# Tuning an antibody against a cation efflux protein

The target is a cation efflux system protein from Enterobacteriaceae, possibly a single domain of it. Its binding site is mostly helical, with a short loop and a strand also contributing.

Target sequence: MCRLALPGFIDKVYPLTVGDKVQKGTPLLDLTIPDWVEAQSEYLLLRETGGTATQTEGILERLRLAGMPEADIRRLIATQKIQTRFTLKAPNWMA

Starting antibody Fv: VH: QVQLQQWGAGLLKPSETLSLTCAVYGGPIHNELWSWIRQPPGKGLEWIGEITTSGITNYNPSLKSRVTISVDTSKNQFSLKLSSVTAADTAVYYCARITDNGNSLNFTNWGQGTLVTVSS VL: DVVMTQSPLSLPVTPGEPASISCRSSQSALDDDGKNLLDWYLQKPGQSPQLLIYLASNRASGVPDRFSGSGSGTDFTLKISRVEAEDVGVYYCMQLLDDRRTFGQGTKVEIK

The two are predicted to dock like this:
Amino acid sequence: MCRLALPGFIDKVYPLTVGDKVQKGTPLLDLTIPDWVEAQSEYLLLRETGGTATQTEGILERLRLAGMPEADIRRLIATQKIQTRFTLKAPNWMA
Amino acid sequence: QVQLQQWGAGLLKPSETLSLTCAVYGGPIHNELWSWIRQPPGKGLEWIGEITTSGITNYNPSLKSRVTISVDTSKNQFSLKLSSVTAADTAVYYCARITDNGNSLNFTNWGQGTLVTVSS
Amino acid sequence: DVVMTQSPLSLPVTPGEPASISCRSSQSALDDDGKNLLDWYLQKPGQSPQLLIYLASNRASGVPDRFSGSGSGTDFTLKISRVEAEDVGVYYCMQLLDDRRTFGQGTKVEIK
């Protein structure tokens, strides 16, 4: 499942020039994706109000399918804090 | 309050599959992160991987091709499988809970450990 | 690949004396918020590891104040101001940046 494009806002573009060395993890863009924010809020509310494992796992699966990175989903679960800004970072192949 | 108890076969032959189970007491398994760590005798700790009940995993790249971590929500348990074992996989294996402390994700609860020996 | 290097690997101590353990990371442990994602764990003889320090300098619940952590970026130190007999065991640092977890080799602290 490789569907990535969603409505969102670019909050910041990190300056890179031709010839710059880009290492893994170099910030490229900061994004806000309203559908991810809404789903995270729904997840946390349902978790707080005693929702079943099936209900909360269903929302997490929707986030995964909507393209939210798995590392960020793990962080949402562990911290119980909404991520409103997502920084897209350079993958290995850009180094 | 959360307690982890683990079990599984302690003696394997080369090429077999290591299989361990960790039961979670004092809290639900969903909405949490769970991990496996190992320690070869007389050596240091090595992180194996972690999982949520939504099926999202994160494995140590050095072991990724042989590791499967799974959750059974109905039993409040999670498990480790490590395929194609060799003597180098002889270690004490620990399950652990990962929790947040100031936006850091730390191992806060550990199982008792299970020695797995792979014959040479 | 992150390499965590501890020094010394073996540390015989006399009760009541201070002890210091060094941990060096091949890559910075600082996250985007300026926090050092660096833990210290103690494994007492015959026991599972236990968390001592998180975020380089914060003591975990129940950890005595004789334990302190310091450092930033790539160089970290765990200090025990007055070693007690119950402090024997193997101390591990662990970096957890970039969705990976890497332990140091361990420092064995034992009574001389």

Residues labelled heavy or light belong to the binder, numbered sequentially along each chain. All structures and effects on binding are computed, not measured. Each variant is compared with the parent sequence, the best design up to that point.

## Heavy T to V at position 52 and T to K at position 57

Q: True or false: with both CDR-H2 replacements, the variant is predicted to outperform the parent sequence.

A: True, and both carry forward. Heavy V52 packs against target R74 and I77 as threonine did, perhaps more comfortably without the hydroxyl. Heavy K57 loses a backbone hydrogen bond to R74 and only grazes it and E70. Neither replacement can be credited alone.

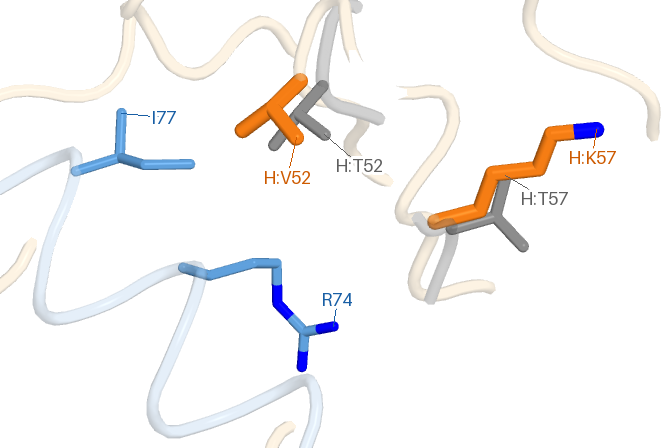
Heavy T to V at position 52 and T to K at position 57 with target R74 and I77, showing old side chains gray, new ones orange and target residues blue. In every panel, a dashed line is a polar contact in that particular model; the text counts only contacts that most of the models share.

## Heavy L to I at position 105

Q: Does this variant retain less predicted affinity than the parent sequence?

A: No, about the same, so leucine stays. In CDR-H3, isoleucine keeps the packing against target A78 and adds R75. The two similarly sized hydrophobic side chains seem interchangeable.

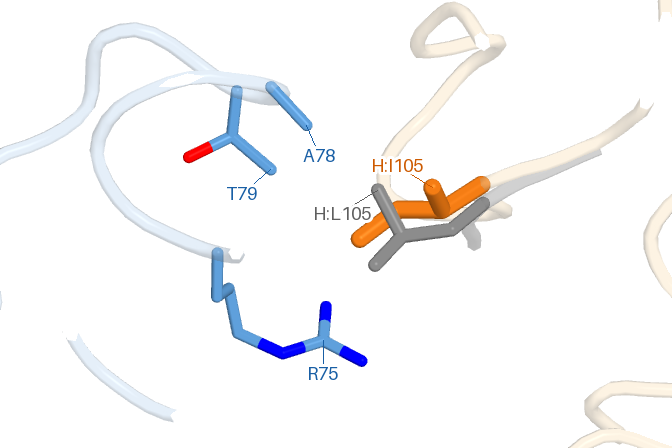
Heavy L to I at position 105 with target R75, A78 and T79.

## Heavy E to S at position 50

Q: Predict the consequence for target engagement.

A: Probably much weaker engagement. Heavy E50, in CDR-H2, forms a salt bridge with target R74. Serine is short and uncharged, and the variant has no reliable pose, suggesting that this charge pair anchors the complex.

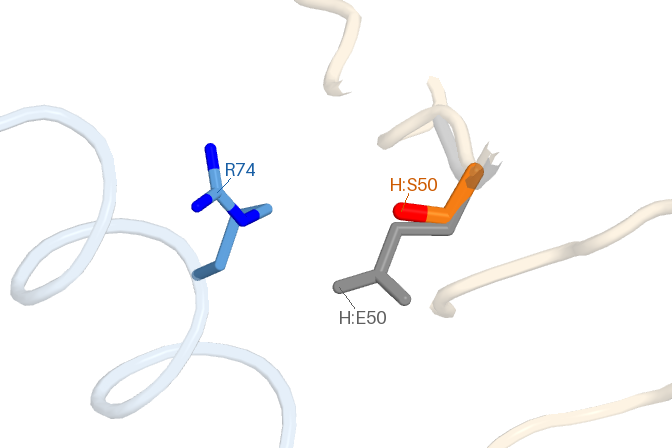
Heavy E to S at position 50, overlaid on the parent pose, with target R74.

## Heavy T to N at position 53

Q: What happens to modelled binding with this CDR-H2 replacement?

A: It probably stays level, so threonine remains. Both small polar residues rest against target E57. Neighbouring heavy S54 gains a hydrogen bond to E57, without evident benefit.

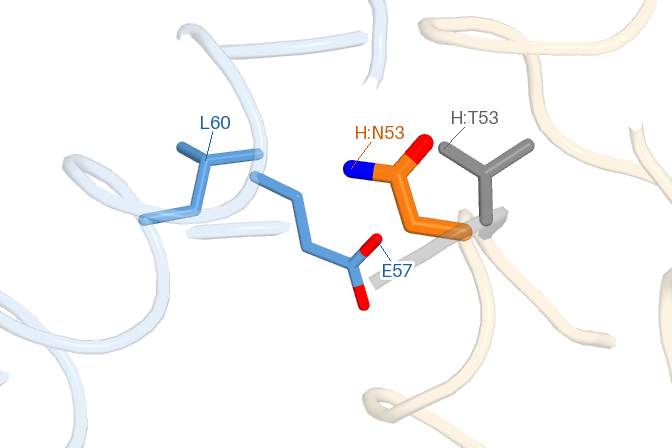
Heavy T to N at position 53 with target E57 and L60.

## Heavy L to S at position 105

Q: What would you expect this replacement to do to binding strength, if anything?

A: Probably weaken it. Leucine lies against target A78, whereas the serine variant cannot be placed with confidence. Since isoleucine is tolerated, the position likely needs hydrophobic bulk.

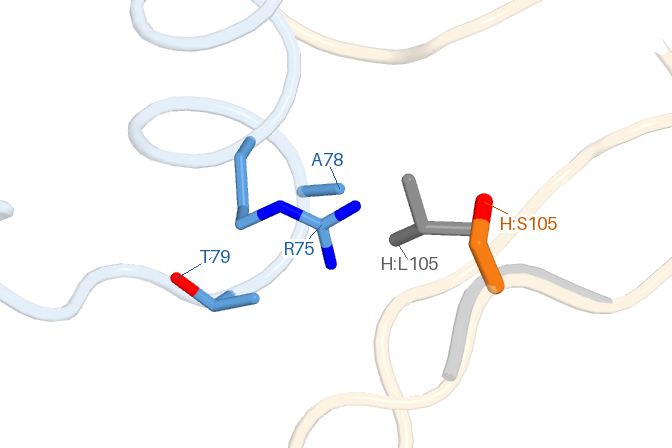
Heavy L to S at position 105, overlaid on the parent pose, with target R75, A78 and T79.

## Heavy N to R at position 31

Q: True or false: this variant is predicted to outperform the parent sequence.

A: False, it would fall far short. Heavy N31, in CDR-H1, packs against target Y43 and R47, with a hydrogen bond to Y43 and a backbone one to R47. Arginine leaves the pose uncertain, plausibly because a long, positive side chain fits badly beside R47.

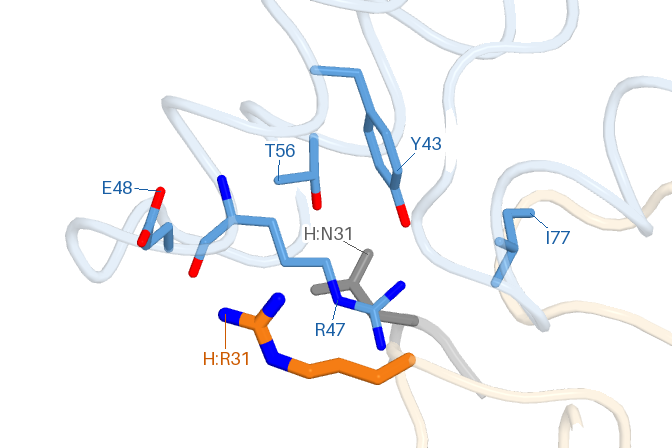
Heavy N to R at position 31, overlaid on the parent pose, with target Y43, R47, E48, T56 and I77.

## Heavy L to G at position 33 and V to N at position 52

Q: Does this variant retain less predicted affinity than the parent sequence?

A: Yes, far less. Heavy L33, in CDR-H1, covers target R74, I77 and A78, while heavy V52 also meets R74 and I77. Removing one side chain and making the other polar probably dismantles a shared hydrophobic patch. No dependable pose emerges, and the two effects cannot be separated.

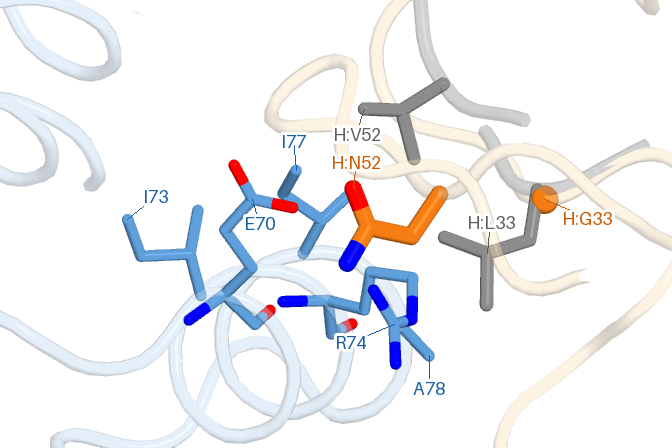
Heavy L to G at position 33 and V to N at position 52, overlaid on the parent pose, with target E70, I73, R74, I77 and A78.

## Heavy N to V at position 31

Q: Predict the consequence for target engagement.

A: Probably much weaker engagement. Valine is compact but cannot reproduce asparagine's side-chain hydrogen bond to target Y43, and the pose is unresolved. Together with the arginine result, this suggests a need for both modest size and polarity.

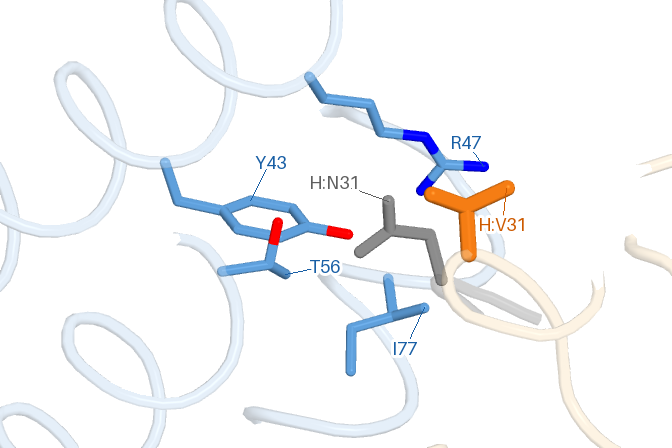
Heavy N to V at position 31 with target Y43, R47, T56 and I77.

## Heavy L to T at position 33 and D to T at position 100

Q: What happens to modelled binding with both replacements?

A: It probably deteriorates. Threonine offers less hydrophobic surface than heavy L33 does to target R74, I77 and A78. Heavy D100, in CDR-H3, loses its charge where it rests against target T79. The pose is uncertain, and either replacement could be responsible.

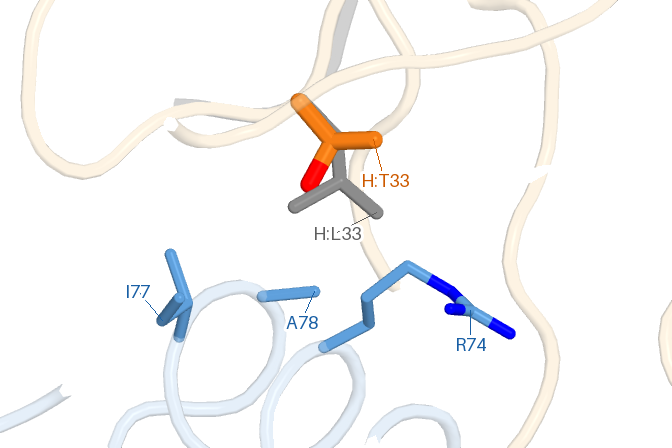
Heavy L to T at position 33 with target R74, I77 and A78.

## Heavy L to H at position 33

Q: What would you expect this replacement to do to binding strength, if anything?

A: Probably weaken it greatly. With no convincing pose, and no second replacement involved, this points to heavy L33 itself. A polar ring seems a poor substitute against target I77, A78 and the carbon stem of R74.

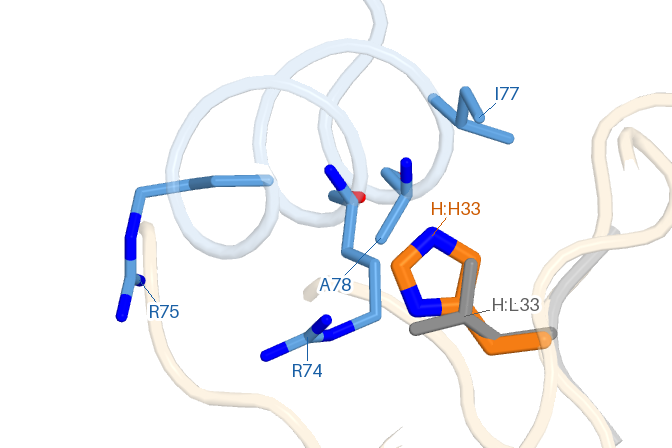
Heavy L to H at position 33, overlaid on the parent pose, with target R74, R75, I77 and A78.

## Heavy K to I at position 57

Q: True or false: this variant is predicted to outperform the parent sequence.

A: False, the two would roughly tie, so lysine stays. Both residues merely brush target E70 and R74, and the positive charge appears dispensable.

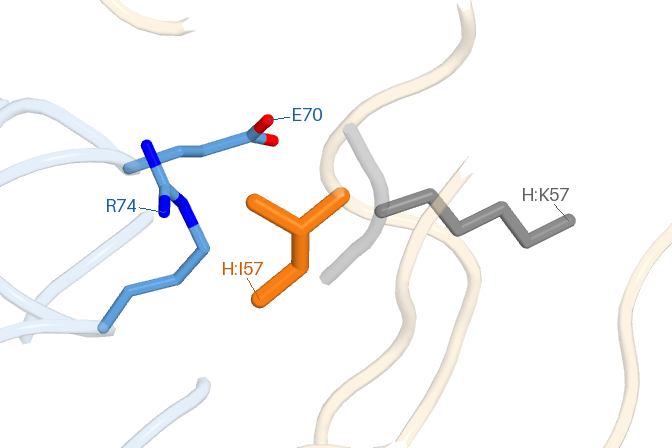
Heavy K to I at position 57 with target E70 and R74.

## Heavy N to H at position 58

Q: Does this variant retain less predicted affinity than the parent sequence?

A: No, it holds more and becomes the parent sequence. Asparagine packs against target R74, whereas histidine hydrogen-bonds to E70. Elsewhere in CDR-H2, heavy S54 gains hydrogen bonds to target E57 and heavy I56 reaches R64, while heavy V52 loses I77. The gain may reflect the whole loop resettling.

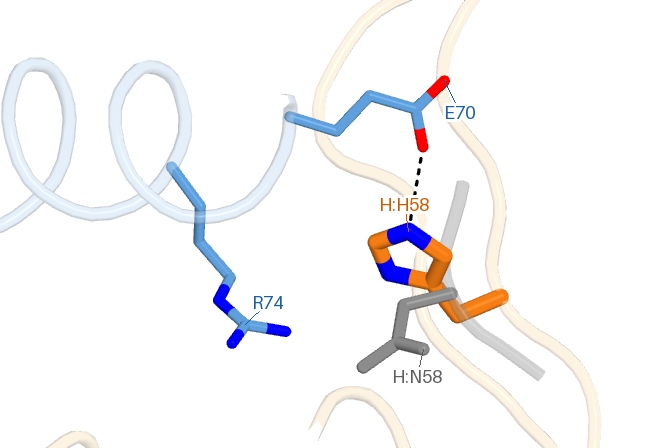
Heavy N to H at position 58 with target E70 and R74.

## Heavy G to S at position 55

Q: Predict the consequence for target engagement.

A: Probably stronger engagement, and the replacement carries forward. Glycine makes no steady contact from this CDR-H2 position. Serine hydrogen-bonds to target E61 and packs against R64, apparently outweighing the loss of a salt bridge between light D99 and target R74.

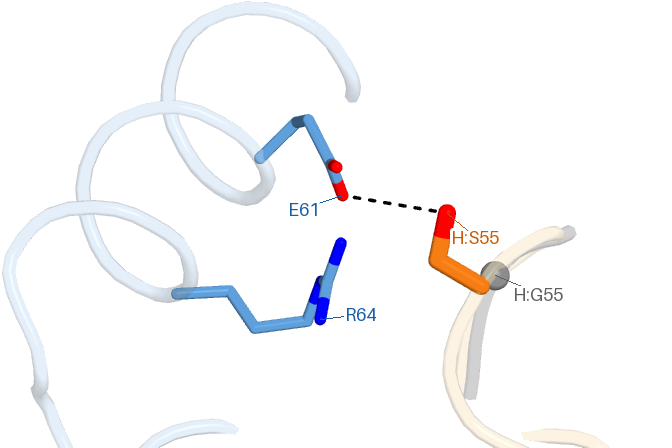
Heavy G to S at position 55 with target E61 and R64.

## Heavy H to N at position 58

Q: What happens to modelled binding with this replacement?

A: It probably stays level, so histidine remains. Asparagine gives up the hydrogen bond to target E70 and only skims R74. Light D99 regains its salt bridge to R74, while light D98 loses a backbone hydrogen bond to it. These exchanges may cancel; with heavy S55 present, histidine seems optional.

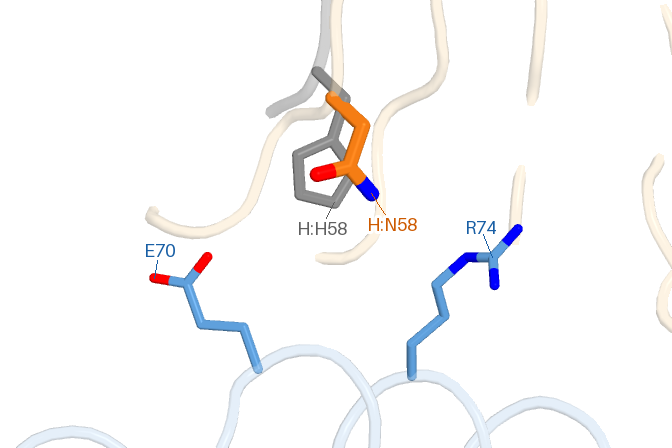
Heavy H to N at position 58 with target E70 and R74.

## Heavy L to F at position 33

Q: What would you expect this replacement to do to binding strength, if anything?

A: Probably weaken it, so leucine stays. Phenylalanine keeps target R74 and I77 and adds A78, but light D98 loses its backbone hydrogen bond to R74. Extra packing does not explain the decline; the larger ring may displace nearby residues.

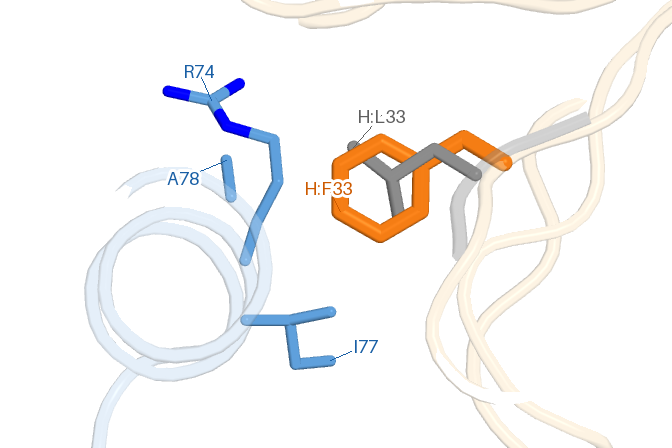
Heavy L to F at position 33 with target R74, I77 and A78.

## The resulting design

The best design carries heavy V52, S55, K57 and H58. It is predicted to bind far better than the start, with moderate confidence in its interface.

Final sequence: VH: QVQLQQWGAGLLKPSETLSLTCAVYGGPIHNELWSWIRQPPGKGLEWIGEIVTSSIKHYNPSLKSRVTISVDTSKNQFSLKLSSVTAADTAVYYCARITDNGNSLNFTNWGQGTLVTVSS VL: DVVMTQSPLSLPVTPGEPASISCRSSQSALDDDGKNLLDWYLQKPGQSPQLLIYLASNRASGVPDRFSGSGSGTDFTLKISRVEAEDVGVYYCMQLLDDRRTFGQGTKVEIK

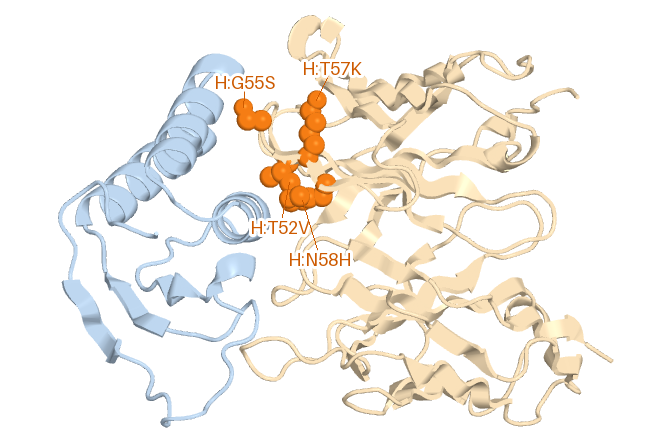
The final complex, with the target pale blue, the binder pale orange and side chains that differ from the start as orange spheres.

## What this target wants from a binder

The predictions favor surrounding target R74 with an acidic partner, heavy E50, and aliphatic packing from heavy L33 and probably V52. They favor leucine or isoleucine at heavy 105 and a compact amide, heavy N31, beside target Y43 and R47. A small hydrogen-bond donor, heavy S55, suits target E61.

Heavy 53 and 57 tolerate the alternatives tried, and heavy 58 accepts histidine or asparagine once S55 is present. The predictions argue against serine at heavy 50 or 105, arginine or valine at heavy 31, and rings, whether polar or hydrophobic, at heavy 33.